# Substitutions in a nanobody against a cupin type-1 domain-containing protein

The target was a cupin type-1 domain-containing protein from leotiomyceta.

Target sequence: METLPEPILYHLKPTKLIPNSHKPLLHYKNAFVKDGQVDRTKAFDTFCGNEWDVQWVVRYGQHQRSHYHSQSHEVMVVVSGPGRIRWGVADLSDDPQEHTSGTAYEDGGLELGVNVGDLFVIPAGVAHKSYDPSANTASFGCMHTWAL

Starting nanobody sequence, numbered sequentially: DVQLVESGGGLVQPGGSLRLSCAASGRTSSIIATGWFRQAPGKEREFVVAIGDDGSIADAVSLEGRFTISRDNAKNTVYLQINSLRPEDTAVYYCASMLPTLDRSFPNPRSYSYWGQGTLVTVSS

This is the structural model for those sequences.
Amino acid sequence: METLPEPILYHLKPTKLIPNSHKPLLHYKNAFVKDGQVDRTKAFDTFCGNEWDVQWVVRYGQHQRSHYHSQSHEVMVVVSGPGRIRWGVADLSDDPQEHTSGTAYEDGGLELGVNVGDLFVIPAGVAHKSYDPSANTASFGCMHTWAL
Amino acid sequence: DVQLVESGGGLVQPGGSLRLSCAASGRTSSIIATGWFRQAPGKEREFVVAIGDDGSIADAVSLEGRFTISRDNAKNTVYLQINSLRPEDTAVYYCASMLPTLDRSFPNPRSYSYWGQGTLVTVSS
């Protein structure tokens, strides 16, 4: 059985508007990639064991507004790139140019370039925003106690 | 303060296409996303597709891209184009609108504040 590589951990402290989590954001590179494409079924099966109660499976295109999920953890895999993701901070404007290209967002976030096979395990409460260029992702959310 | 009215449902043959409309009225300037959900007899309500005011789109993977969303801001109307209709697409289709919040999810019906009454789509030969 293939195992995932050891993940990169990021710790995101609460901001004024975003709770974030004491649990780390987990980042696996080149996850489930074969011939330049992500095997979404294998990614789903790997994380849908006894510890994950899958609530939804959704394909996302461009995501330009920062948000979080207070009631669920999310597994997100980048299926088409390149892209950038801003983690852990809220937008401070309703204008996409101001919060995406400008500086209208909270301090203290993490910005990562992403490409095909970047996989994230996102704790409940951690804000995320896919922005220019935006990667296409496939995600599923769940409710379970995360045992880290 | 937002009213949503779905229209365009009806009886269609398998393999056909149908376009549903969701007309919004009231305080529509505060809407940040519009989503389509459906509920078949005996089943739980299911996420179909949503569009954000920034142009972002999310759709359910299980529907294989047969459902396309678009928006006409001048008419405050969001459309759902359904192609390659199958008998299992038979359901009441609901549109819903989302107001500003940071704790939100396009597929989660609890993220939506206002709901239409629904329009019935029946697919049979």

All structures and binding outcomes described here were predicted by computation rather than measured.

## Round 1: Leu102Asp and Asp103Leu

Of the starting design and its Leu102Asp/Asp103Leu variant, the better predicted binder was the starting design, which remained the parent. In CDR3, Leu102 had rested against target Leu17, Tyr68 and Ala90, while Asp103 hydrogen-bonded to target Ser70. After the swap, Asp102 bonded to target His69 and Ser70, but Leu103 hardly reached the target, and binder positions 102 and 104 lost their backbone bonds to target Tyr68. The loop probably needed its hydrophobic and polar side chains in the original order.

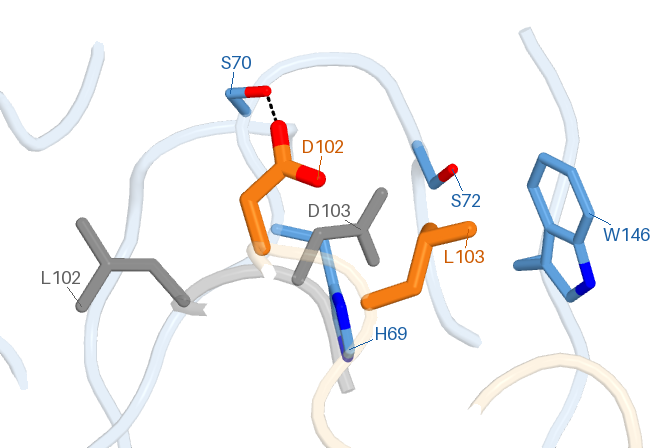
Leu102Asp and Asp103Leu near target His69, Ser70, Ser72 and Trp146, with the parent overlaid on the new pose (old side chains gray, new ones orange, target residues blue). Here and below, any dashes link polar atoms that lie close in one sampled model; only those that persist from model to model count as bonds in the text.

## Round 2: Asp103Gly and Pro107Asn

Asp103Gly with Pro107Asn amounted to a large predicted setback, and the parent was kept. In its CDR3, Asp103 bonded to target Ser70 and Pro107 lay against target Trp56 and Val58. The variant could not be placed reliably, so its contacts were unknown. Adding a glycine while removing a proline may have left the loop too flexible.

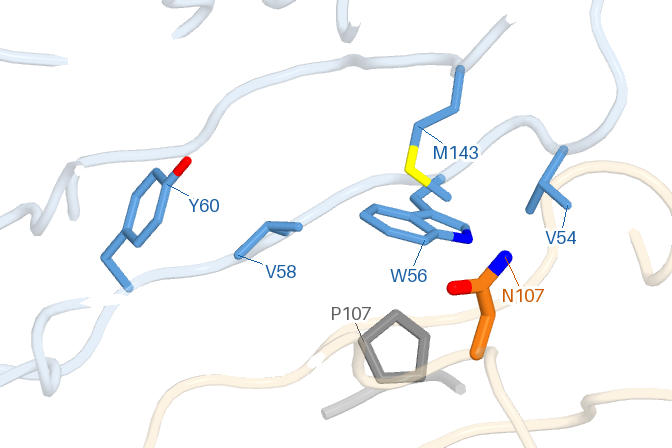
Pro107Asn with target Val54, Trp56, Val58, Tyr60 and Met143.

## Round 3: Asp54Ile and Ala58Pro

The variant carrying Asp54Ile and Ala58Pro was expected to bind far more loosely than the parent and was discarded. These CDR2 positions had touched target Gln64 and Tyr60, respectively, but no dependable pose emerged after substitution. Proline, which lacks a backbone NH, might have disrupted the backbone pairing around it, although the loss of Asp54 could also have been responsible.

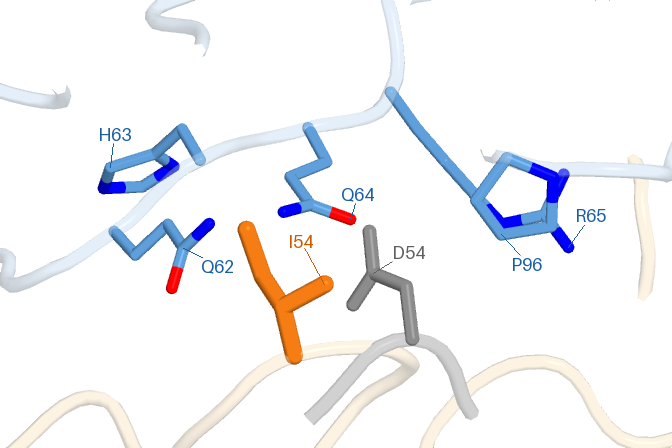
Asp54Ile overlaid on the parent's pose, near target Gln62, His63, Gln64 and Arg65.

## Round 4: Thr101Ser and Arg104Leu

When CDR3 was modified by Thr101Ser and Arg104Leu, predicted affinity rose, and the variant became the parent. Neither residue at position 101 made steady contact. Leu104 kept the arginine's backbone bonds to target Tyr68 and His69 and its packing against target His67. It no longer touched target Arg65, which binder Ile32 now met. Removing a positive charge beside that arginine was chemically reasonable, but neither substitution could be credited alone.

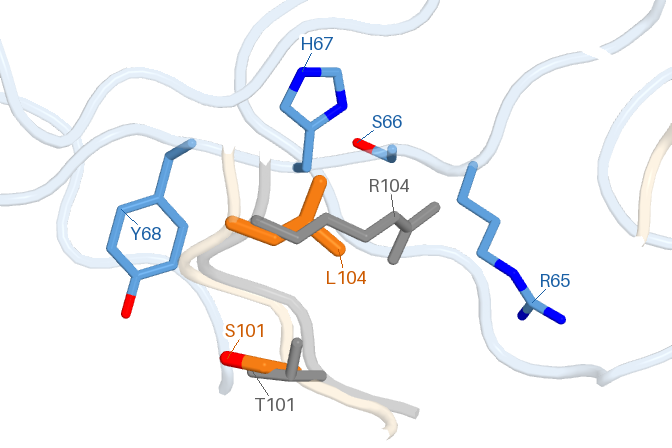
Arg104Leu and Thr101Ser with target Arg65, Ser66, His67 and Tyr68.

## Round 5: Ala58Val and Leu102Thr

In terms of modelled binding, Ala58Val with Leu102Thr was a long step backward, and the parent stood. In CDR2, Val58 gained packing against target Val58 and Tyr60. In CDR3, Thr102 held on to target Tyr68 but lost the leucine's contacts with target Leu17, Ile18 and Ala90. A short, polar side chain probably filled this hydrophobic patch poorly, though the valine may also have carried a cost.

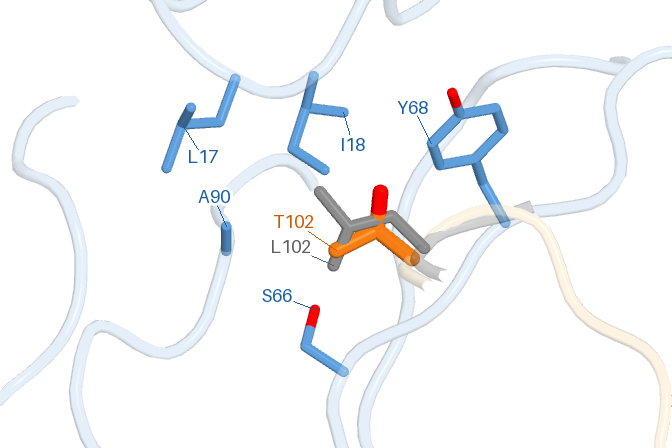
Leu102Thr with target Leu17, Ile18, Ser66, Tyr68 and Ala90.

## Round 6: Leu104Arg and Ser113Asp

Between the parent and the Leu104Arg/Ser113Asp variant, neither was the better predicted binder, so the parent was retained. Arg104 made the same contacts as leucine, position 113 in CDR3 remained without steady contact, and binder Ile32 left target Arg65. Unless Asp113 concealed a penalty, arginine served about as well as leucine, which cautioned against explaining round 4 by charge removal.

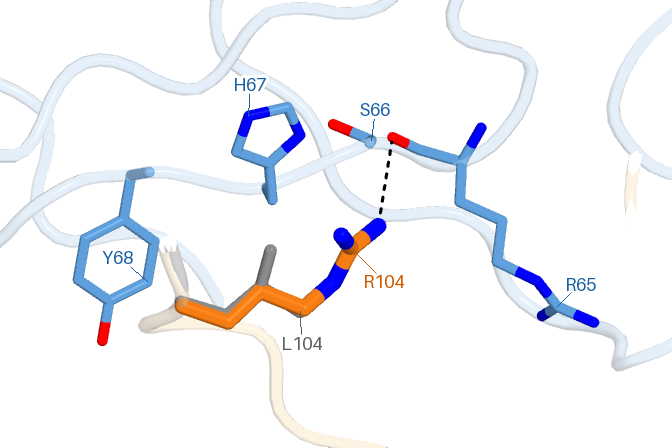
Leu104Arg with target Arg65, Ser66, His67 and Tyr68.

## Round 7: Asp54Glu and Leu104Lys

Asp54Glu with Leu104Lys was a predicted setback and was not carried forward. Glu54, like the aspartate, only brushed the target loop around His63 and Gln64. Lys104 preserved the backbone bonds and the packing against target His67. The contacts did not explain the decline.

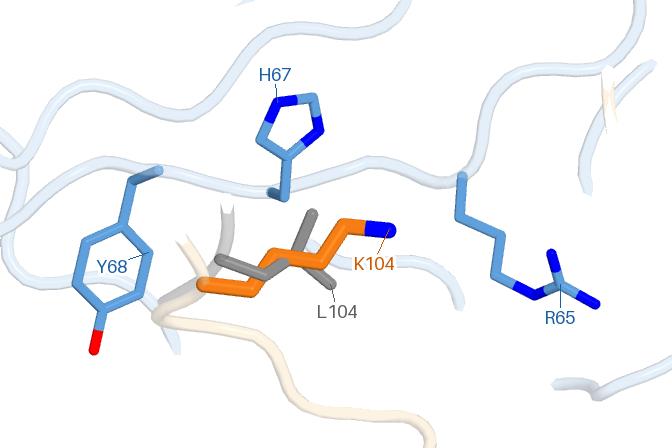
Leu104Lys with target Arg65, His67 and Tyr68.

## Round 8: Ser56Asn and Leu104Val

With Ser56Asn and Leu104Val, the nanobody was expected to bind more loosely than the parent, which stayed in place. Ser56 in CDR2 had bonded through its backbone to target Gln62 and leaned on target Gln64. Asn56 instead bonded to the backbone of target Gly61 and Gln62, while Val104 kept the leucine's contacts. Either the lost packing or valine's shorter, branched shape could have mattered.

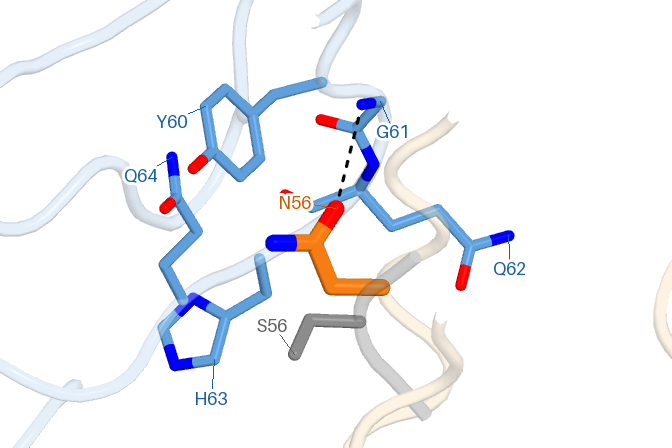
Ser56Asn beside the target loop from Tyr60 to Gln64.

## Round 9: Asp59Lys and Asn108Leu

Through Asp59Lys and Asn108Leu, computed affinity rose, giving a new parent with a shifted pose. In CDR2, Asp59 had only grazed target Val57 and Arg59, whereas Lys59 paired its backbone with that of target Val57. In CDR3, Leu108 turned a marginal contact with target Met143 into hydrophobic packing. Binder Asp54 and Ser56 gained contacts with the target loop from Tyr60 to His63, while binder Val61, Leu102 and Leu104 gave up some packing. The benefit may have come from this overall resettling, and could not be assigned to either substitution.

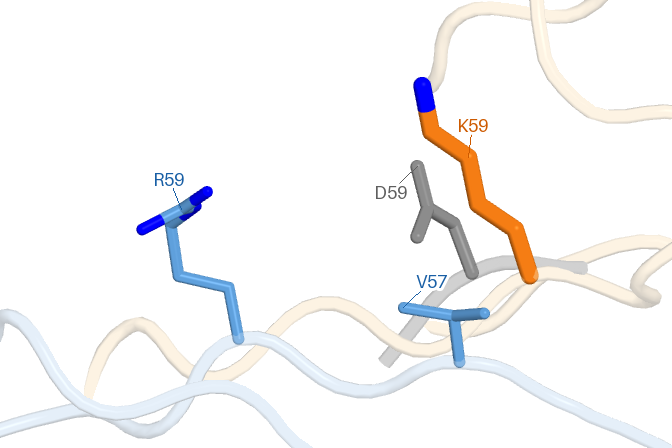
Asp59Lys with target Val57 and Arg59.

## Round 10: Asp54Val and Leu102Thr

For predicted binding, Asp54Val with Leu102Thr was a large step back, and both were dropped. Asp54 had touched target His63 and bonded to the backbone of target Gln64. In the variant's displaced pose, binder Val54 lay against target Arg40 and Trp56. Thr102 made no steady contact, whereas leucine had engaged target Leu17, Ile18 and Tyr68. As in round 5, this suggested that Leu102 was an anchor, though again it was not changed alone.

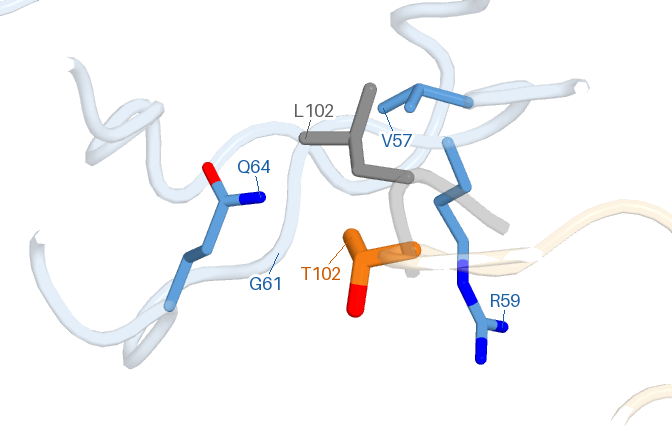
Leu102Thr with target Val57, Arg59, Gly61 and Gln64, the parent overlaid on the new pose.

## Round 11: Lys59Arg and Ser105Asp

Of the parent and the Lys59Arg/Ser105Asp variant, the parent was the better predicted binder and was kept. Binder Arg59 retained the positive charge but lost the backbone bond to target Val57. Position 105 in CDR3 moved from target Met143 to target His69, and binder Leu108 also lost that methionine. An acidic side chain may have drawn the loop away from this nonpolar surface.

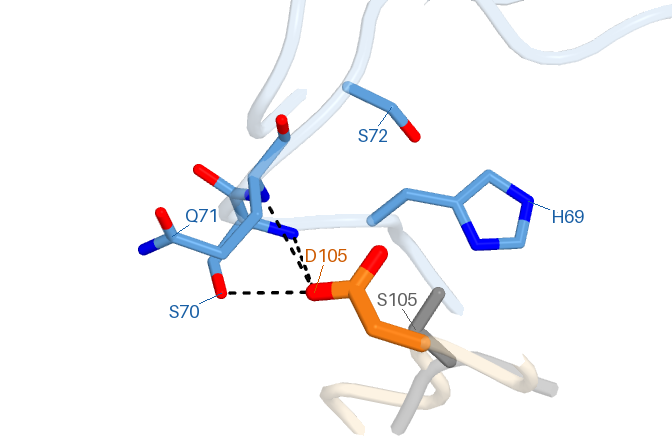
Ser105Asp with target His69, Ser70, Gln71 and Ser72, the parent overlaid on the new pose.

## Round 12: Ile57Arg and Leu108Ile

Ile57Arg with Leu108Ile proved a severe predicted setback, leaving the parent unchanged. Ile57 in CDR2 had paired its backbone with that of target Arg59, and Leu108 had rested on target Met143. The variant yielded no trustworthy pose. Repulsion between the new arginine and target Arg59 was plausible, but could not be separated from the altered branching at position 108.

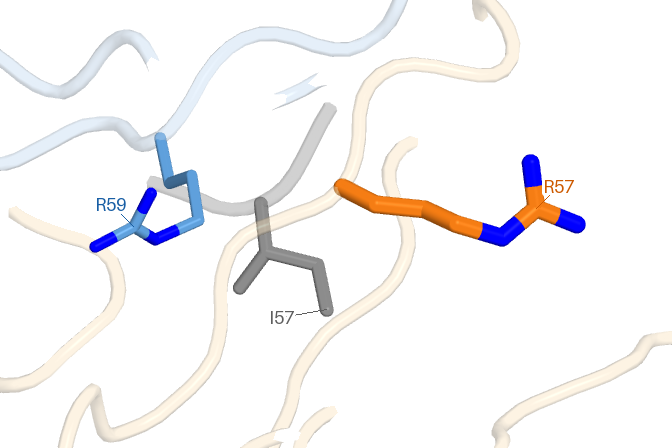
Ile57Arg with target Arg59.

## Round 13: Ser105Ala and Pro107Thr

When CDR3 received Ser105Ala and Pro107Thr, modelled affinity fell sharply, and the variant was set aside. Ala105 lacked the serine's contact with target Met143. Pro107 had packed against target Val54 and Trp56, whereas threonine scarcely reached the tryptophan. The pose shifted, and binder Ile32 and Asp54 lost contacts too. Together with round 2, this suggested that the proline ring both shaped the loop and suited the hydrophobic strand surface.

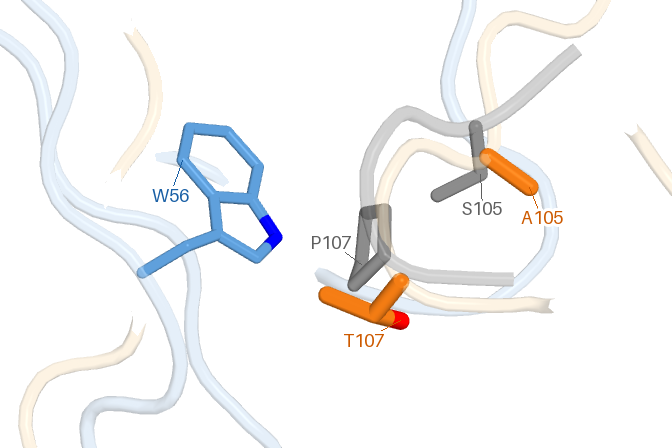
Pro107Thr and Ser105Ala with target Trp56, the parent overlaid on the new pose.

## Round 14: Lys59Asp and Ser105Glu

The Lys59Asp/Ser105Glu variant was a major step backward in predicted binding and was not adopted. Asp59 kept the backbone bond to target Val57 and added a salt bridge to target Arg59. Glu105 left target Met143 for target His69 and bonded to the backbone of target Ser70 and Gln71. Meanwhile, binder Asp54, Ser56 and Val61 lost contacts. Those losses may have outweighed the new polar interactions, but did not readily explain so large a decline.

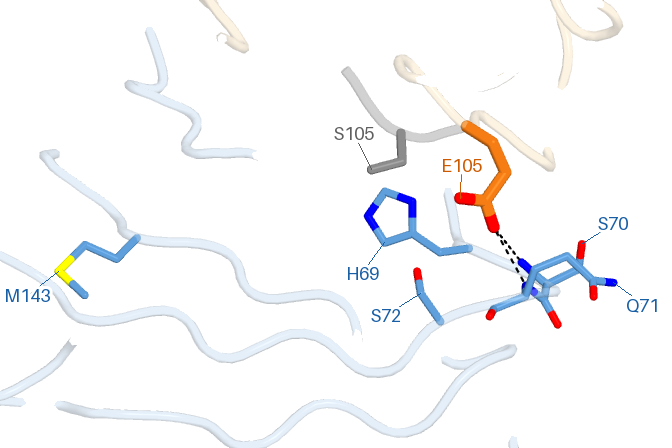
Ser105Glu with target His69, Ser70, Gln71, Ser72 and Met143.

## Round 15: Gly52Val and Phe106Tyr

Of the parent and the Gly52Val/Phe106Tyr variant, the better predicted binder was the variant, and both substitutions were kept. Position 52 in CDR2 made no steady contact before or after. In CDR3, Phe106 had also lacked one in the parent, but Tyr106 packed against target Val58 and hydrogen-bonded to target Gln64, while binder Leu104 regained target His67. Tyrosine's ring and hydroxyl seemed suited to this partly nonpolar, partly polar site, although Val52 may have helped indirectly by stiffening CDR2.

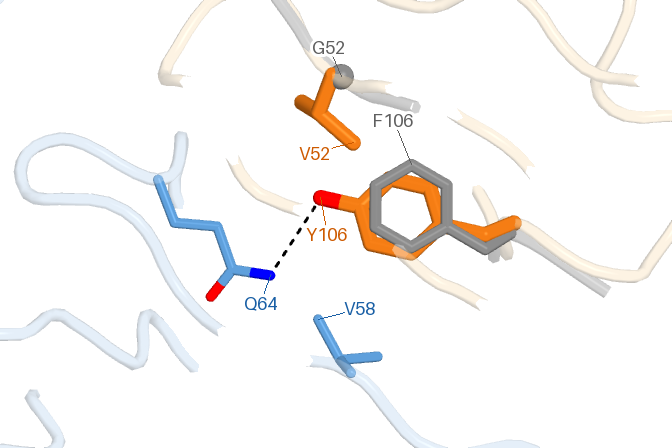
Phe106Tyr and Gly52Val with target Val58 and Gln64.

## The best design and what the target favored

The best design combined Gly52Val, Asp59Lys, Thr101Ser, Arg104Leu, Phe106Tyr and Asn108Leu. It was predicted to bind far better than the starting nanobody, with a confidently modelled interface.

Final sequence: DVQLVESGGGLVQPGGSLRLSCAASGRTSSIIATGWFRQAPGKEREFVVAIVDDGSIAKAVSLEGRFTISRDNAKNTVYLQINSLRPEDTAVYYCASMLPSLDLSYPLPRSYSYWGQGTLVTVSS

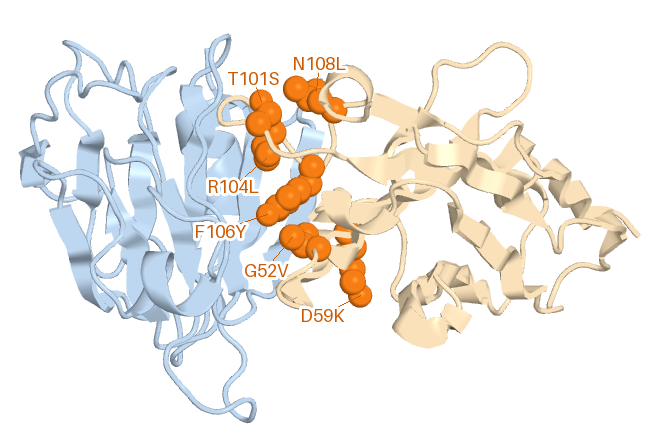
The final complex, with the target pale blue, the binder pale orange and side chains that differ from the start as orange spheres.

The predictions favored a binder that paired its backbone with two stretches of the target. Binder Ile57, Lys59 and framework Val61 ran along the target strand from Gln55 to Arg59, while binder positions 102 and 104 bonded to target Tyr68. In CDR3, the favored side chains were a hydrophobic leucine at 102 for target Ile18 and Tyr68, a hydrogen-bonding aspartate at 103 for target Ser70, tyrosine at 106 for target Val58 and Gln64, and a rigid proline at 107 for target Trp56. Position 104 appeared to accept leucine or arginine. In CDR2, the small polar Asp54 and Ser56 fitted the target loop from Tyr60 to Gln64, and the acidic Asp53 formed a salt bridge with target Arg65, against which CDR1 Ile32 also packed.

Because substitutions always came in pairs, the evidence against any single one remained indirect. The predictions disfavored variants that put a polar residue at binder position 102, replaced Asp54, Asp103 or Pro107, or introduced an acid at 105, arginine at 57, or proline or valine at 58. They also gave no reason to pursue an extra salt bridge or hydrogen bond at the expense of the existing fit.